# Mutating a minibinder against a cupin domain-containing protein

The target was a cupin domain-containing protein from Actinomycetes.

Target sequence: MYTVAQTGEDGPAAAVMHYLPGAKAPSHLHPGFELIYALSGELETDDGVYAAGSLLVMPPNSVHAPRSPKGCVGLVVWERPVQVV

Starting binder sequence: GKSFEEEFYEKFMKMLEDESREKLKEEVENVPGVHIKPGVNKKEFEKIALKQVEFLVKVLKIYRKEDPELGKILKKIFKNYLIKSAKAAKILSQ

Predicted structure:
Amino acid sequence: MYTVAQTGEDGPAAAVMHYLPGAKAPSHLHPGFELIYALSGELETDDGVYAAGSLLVMPPNSVHAPRSPKGCVGLVVWERPVQVV
Amino acid sequence: GKSFEEEFYEKFMKMLEDESREKLKEEVENVPGVHIKPGVNKKEFEKIALKQVEFLVKVLKIYRKEDPELGKILKKIFKNYLIKSAKAAKILSQ
Repeated sequence: MYTVAQTGEDGPAAAVMHYLPGAKAPSHLHPGFELIYALSGELETDDGVYAAGSLLVMPPNSVHAPRSPKGCVGLVVWERPVQVV
Repeated sequence: GKSFEEEFYEKFMKMLEDESREKLKEEVENVPGVHIKPGVNKKEFEKIALKQVEFLVKVLKIYRKEDPELGKILKKIFKNYLIKSAKAAKILSQ
């Protein structure tokens, strides 16, 4: 993960995420909005597969464990820092 | 006061040089690939979308000064992201 910018521990942040083929992230809770813009490859969640060009809008207090069997790169923009559950 | 759309494009235009608001609105209308999870509230999303456009414009200004080549790359990425974010707000209003 390559952090593009952060305005502190409580504020908005943006990062470029690089999932290698077969990568999985642990389940975690997002206390604020999380927006994921897929730049290459595919991102898998519990409800779908999102190819390059997709923007995924996730509401506050969602829990997810994203994965990428084929690998992907994405821009992630957070309203608030993520909490591990 | 200003509508969400007026305020969003006012801020978004600050990162663009030779773009018309009407052309951007056309791009937003036609852009595919926006997926909104259940439970997204329109007013809550609009509030964070305004904060995020302001944040990304500020970030881009820093990179244009500090690392111009990366700034060019980020401009393209942020523009496309913000077009899709504006589409999400439009979908939530329908």

Every structure and every effect on binding described here was computed rather than measured.

Step 1. The starting binder served as the first template, the best design so far. Mutation F55W replaced a helix 3 residue that lay against target A5, T7, P12 and A13. The variant's predicted affinity rose above the template's. Tryptophan kept the contacts with target A5, P12 and A13, reached A14 and formed a hydrogen bond to T7. Its larger ring probably covered these small residues more fully. This variant became the template.

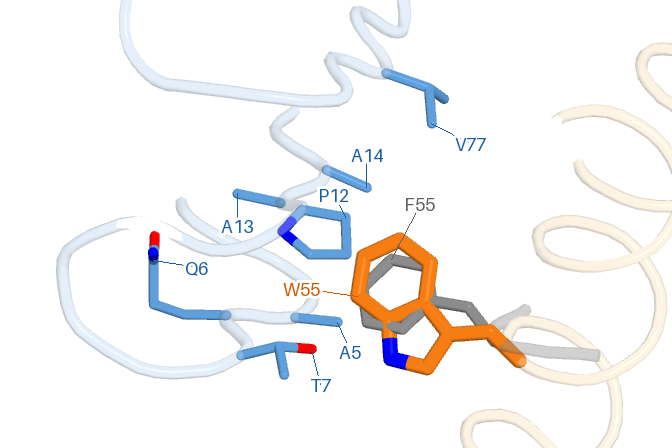
F55W near target A5, T7, P12, A13 and A14, with the old side chain gray, the new one orange and target residues blue. Dashes in these pictures mark polar contacts in a single prediction; a bond that most other predictions lack is treated as absent in the text.

Step 2. P38F, E44D, Y63R and I77M were made together. Binder P38 grazed target P59, E44 touched target F33, Y63 contacted target V4 and hydrogen-bonded to its backbone, and I77 rested on target Y37, L39 and L75. According to the structural model, the set greatly decreased binding. No reliable pose emerged, and the loss could not be traced to any one mutation.

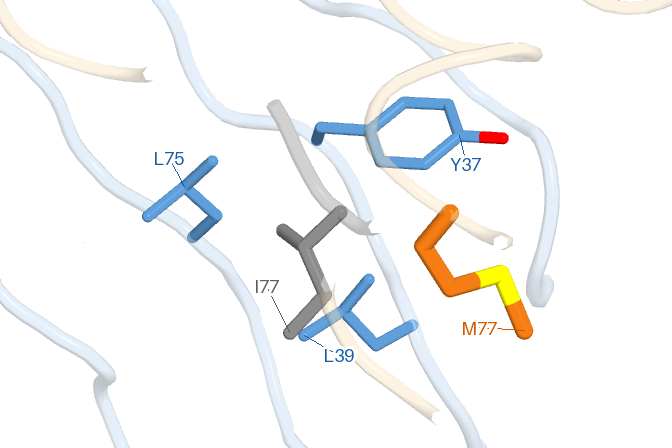
I77M beside target Y37, L39 and L75.

Step 3. F45I changed a helix 3 residue nestled against target F33, L35 and V57. In the prediction, it appeared highly detrimental to binding, and the binder could not be placed with confidence. Isoleucine is also hydrophobic, but its shorter, branched side chain presumably could not fill this patch as the flat ring had.

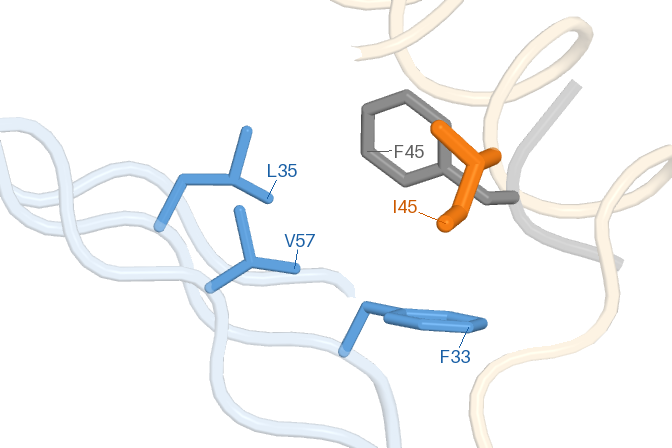
F45I with target F33, L35 and V57.

Step 4. F78L altered a helix 4 residue in contact with target V4 and L75. The variant was predicted to bind about as well as the template, which was kept. Leucine only brushed target L75, and binder W55 lost its hydrogen bond to target T7. Neither the ring at position 78 nor that bond seemed essential.

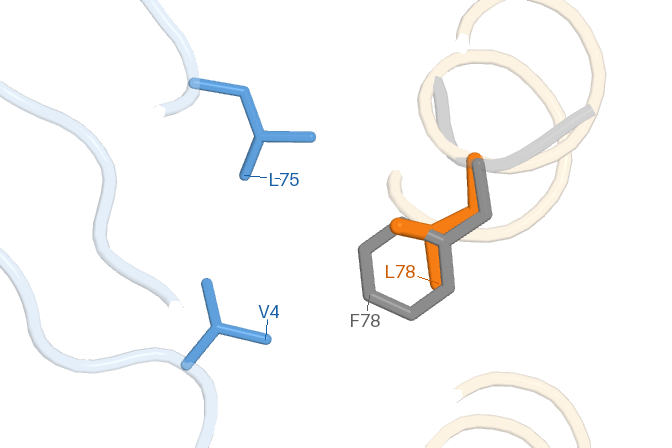
F78L next to target V4 and L75.

Step 5. H35F fell in the binder's strand, where histidine touched target Y50 and S54 and made backbone hydrogen bonds with target L55 and V57. The variant showed essentially unchanged binding in the model and was not adopted. Phenylalanine preserved all these contacts, suggesting that histidine's polar ring atoms added little.

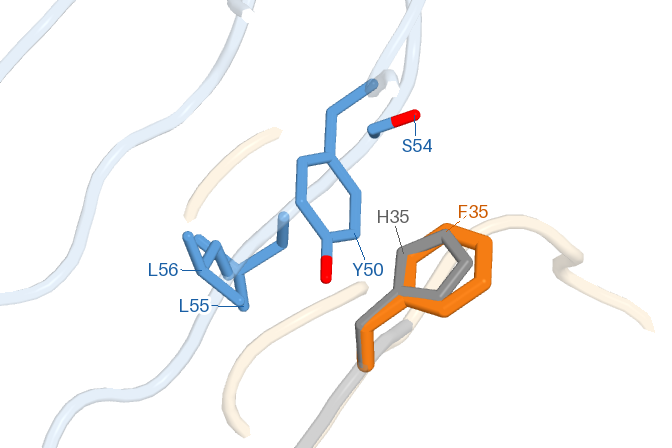
H35F among target Y50, S54, L55 and L56.

Step 6. K14E, G33L, H35W and K90L were combined. Binder K14 and K90 had no stable contact with the target, G33 shared a backbone hydrogen bond with target L55, and H35 sat as in step 5. Predicted affinity climbed above the template's.

Binder L33 added contacts with target G53 and S54, while W35 lay on target Y50 and L56, and both kept their backbone bonds. Nearby, binder K37 gained contacts with target P59 and S62, while E14 and L90 stayed off the interface. Extra nonpolar packing around the paired strands was a plausible cause, although no mutation was tested alone. All four passed into the new template.

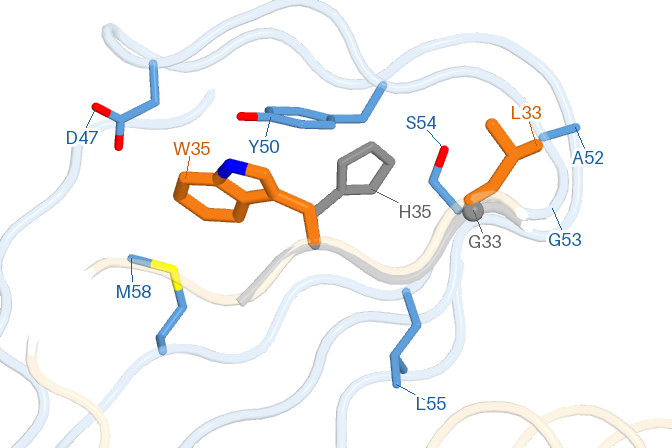
H35W and G33L near target Y50, G53, S54 and L55.

Step 7. W35G, V40I, W55L and L70A came next. Binder W35 touched target Y50 and L56, V40 touched target F33 and P59, W55 covered target A5 and P12 to A14, and L70 met target Y2. The model indicated a steep decrease in binding and gave no dependable pose. Removing two large rings may have cost too much packing, but the other mutations could also have contributed.

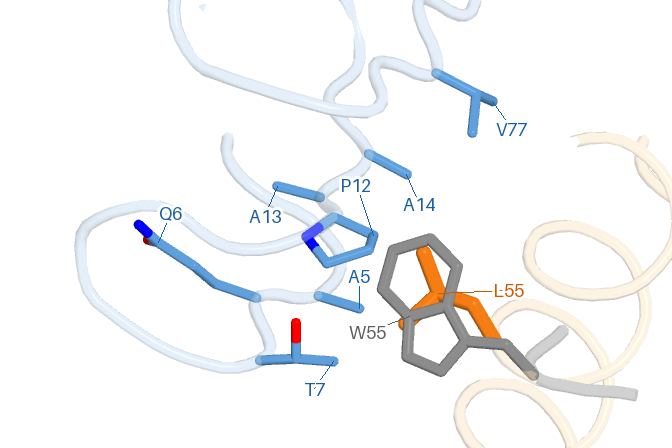
W55L against target A5, T7, P12, A13 and A14.

Step 8. V34A shortened a binder strand residue that made only marginal contact with target L55. The mutation appeared detrimental to predicted binding. Alanine did settle against target L55, but neighboring binder L33 lost its backbone bond to that residue and its contacts with target G53 and S54. Valine favors strand geometry more than alanine does, so it may have held this segment in position.

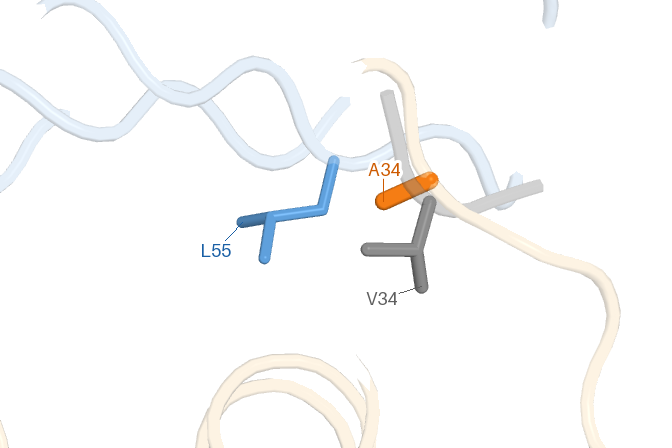
V34A beside target L55.

Step 9. I48Y, F78G, Y81A and K84E were introduced together. Binder I48 touched target F33 and E79, and F78 touched target V4 and L75. Binder Y81 spanned target L35, Y37, L55, L75 and V77, while K84 lay along target Y37 and L55 and hydrogen-bonded to the backbone of G53. The variant was computed to be a much weaker binder, with no trustworthy pose. Stripping two rings from helix 4 and reversing a charge probably undermined its grip, though the individual effects were not separated.

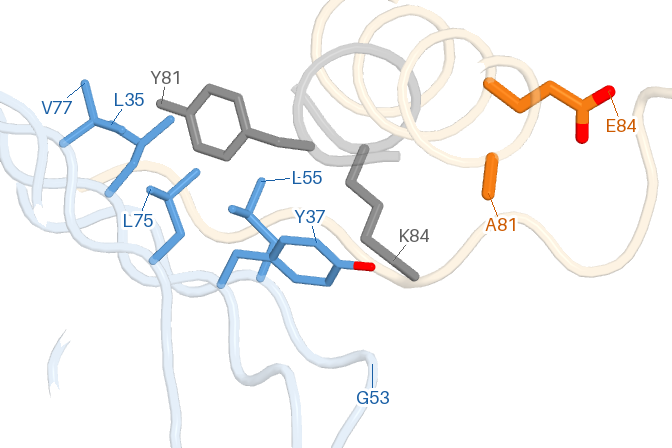
Y81A and K84E, laid onto the template's pose, with target L35, Y37, G53, L55, L75 and V77.

Step 10. L74A trimmed a helix 4 residue resting on target V4. The variant showed reduced binding in the model. Alanine made no lasting target contact, binder L70 lost touch with target Y2, and binder I77 and F78 both lost target L75. Binder Y63 regained packing against target V4, evidently without compensating. Leucine's bulk likely helped seat the surrounding helix.

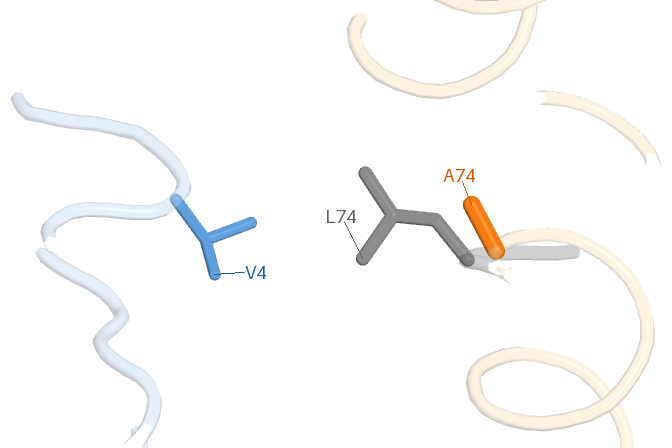
L74A near target V4.

Step 11. V59D changed a helix 3 residue that sat against target A5. Predicted affinity sank far below the template's. Aspartate still touched target A5, and binder Y63 again packed against target V4, so the contacts alone did not explain the drop. The likely cost was shielding a negative charge from water beside a methyl group that offered no polar partner.

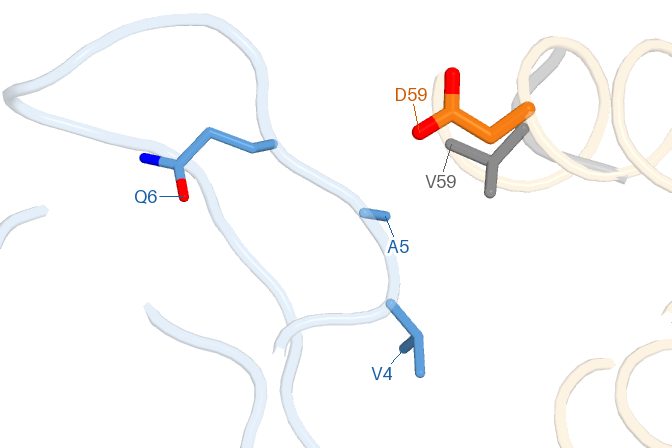
V59D with target V4, A5 and Q6.

Step 12. L33Y, F45Y, Y81E and K84E were applied at once. Binder L33 touched target G53 and S54, F45 occupied the target's F33, L35 and V57 patch, and Y81 and K84 made the contacts described in step 9. According to the structural model, binding fell sharply, and no convincing pose remained. Placing a hydroxyl and two negative charges against largely nonpolar surface may have been responsible, but no single mutation could be blamed.

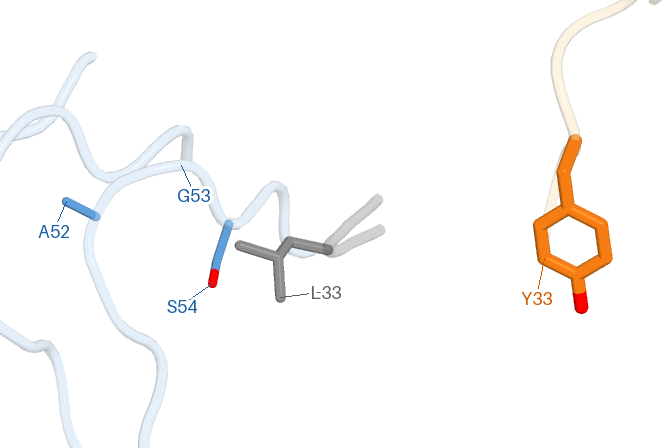
L33Y, laid onto the template's pose, beside target A52, G53 and S54.

Step 13. V40K replaced a binder loop residue tucked against target F33 and P59. It appeared severely detrimental to modelled binding, leaving the binder's position uncertain. A long, charged lysine probably fitted poorly where a compact hydrophobic side chain had met two nonpolar rings.

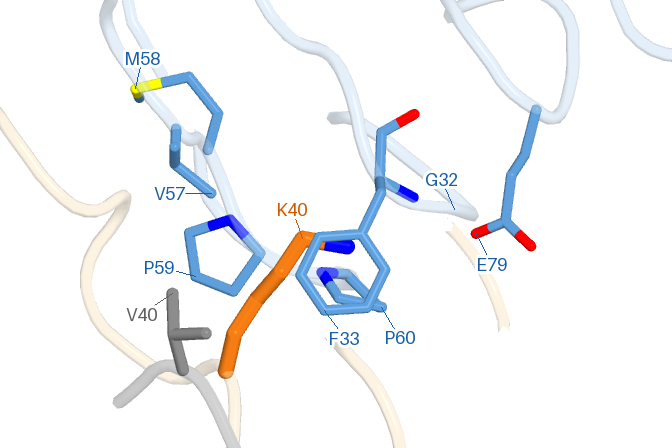
V40K, laid onto the template's pose, near target F33, V57, P59 and E79.

Step 14. V34I, P38S, I48L and I77G were tested as a set. Binder V34 and P38 lightly touched target L55 and P59, respectively, while I48 met target F33 and E79, and I77 met target L39 and L75. The variant was predicted to bind far more weakly and had no reliable pose. Glycine removes packing and tends to destabilize helices, making I77G one suspect, but its effect was not isolated.

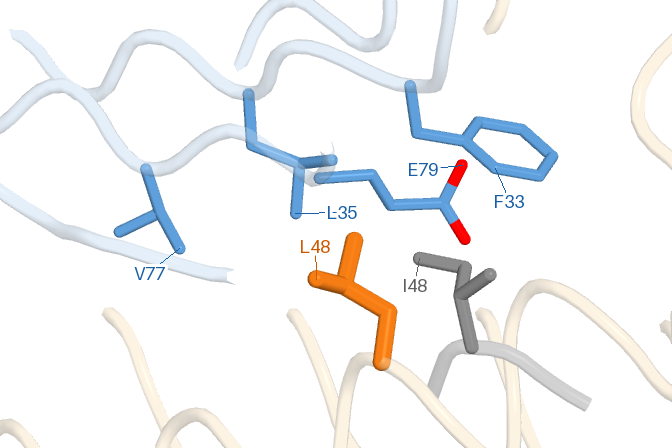
I48L among target F33, L35, V77 and E79.

Step 15. W35G, E44D, I48N and W55I were made together. Binder W35 lay on target Y50 and L56, E44 and I48 both touched target F33, and W55 covered target A5 and P12 to A14. The variant showed greatly reduced binding in the prediction and could not be confidently positioned. As in step 7, both interface tryptophans were gone, which was consistent with a role for their bulk without proving it.

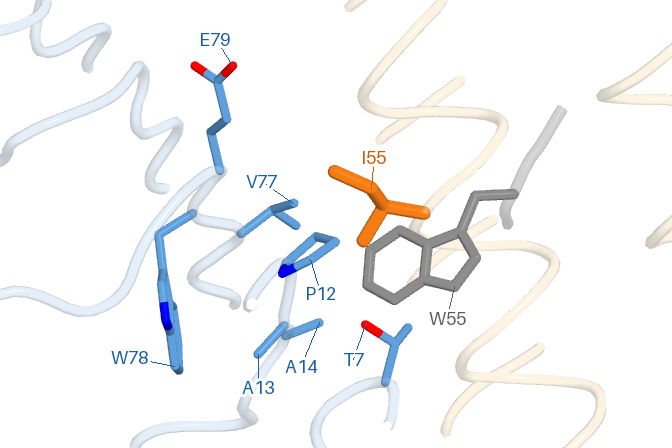
W55I near target T7, P12, A13 and A14.

Step 16. I77L altered a helix 4 residue lying against target L39 and L75. Predicted affinity stayed roughly level with the template's, and the mutation was not carried forward. Leucine kept both contacts and added target Y37, and binder W55 recovered its hydrogen bond to target T7. However, binder L70, F78 and K84 lost packing against target Y2, L75 and G53, respectively, so gains and losses may have cancelled.

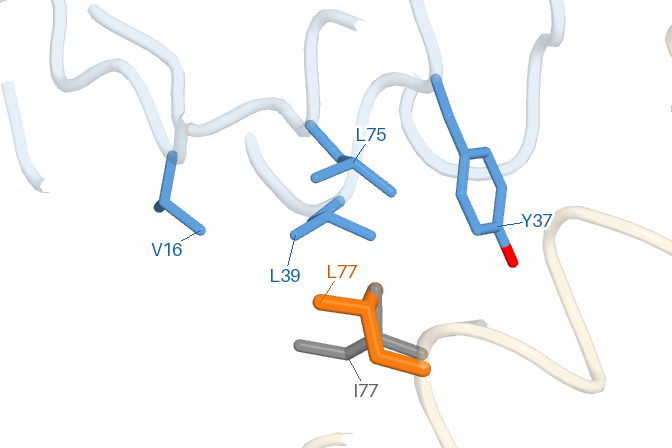
I77L with target V16, Y37, L39 and L75.

The best design overall was the template from step 6, carrying K14E, G33L, H35W, F55W and K90L. It was predicted to bind far better than the starting binder, with a confidently modelled interface.

Final binder sequence: GKSFEEEFYEKFMEMLEDESREKLKEEVENVPLVWIKPGVNKKEFEKIALKQVEWLVKVLKIYRKEDPELGKILKKIFKNYLIKSAKAALILSQ

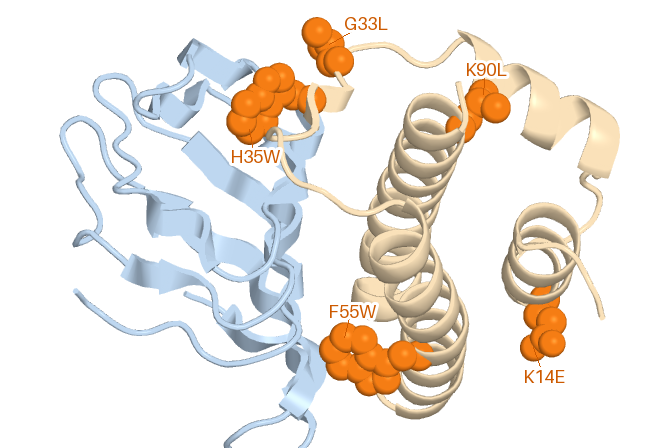
The whole final complex, with the target pale blue, the binder pale orange and side chains that differ from the start as orange spheres.

Against this target, the predictions favored a backbone pairing with target L55 and V57, surrounded by well-fitted hydrophobic side chains. On the binder, that meant valine at 34, a ring at 35 and, as part of a combined change, L33 with W35. Elsewhere they favored compact V40 and aromatic F45 against target F33, tryptophan at 55 over target A5 and P12 to A14, nonpolar V59 on target A5, and full-sized L74 on target V4. Binder positions 77 and 78 tolerated leucine.

Binder Y81 and K84, on the surface around target Y37 and L55, were changed only in groups, and the salt bridge from binder K37 to target D47 was never varied, so keeping them was the cautious choice. The predictions argued against putting a charge at binder position 40 or 59, shrinking the side chain at 34, 45 or 74, and removing several large interface residues at once.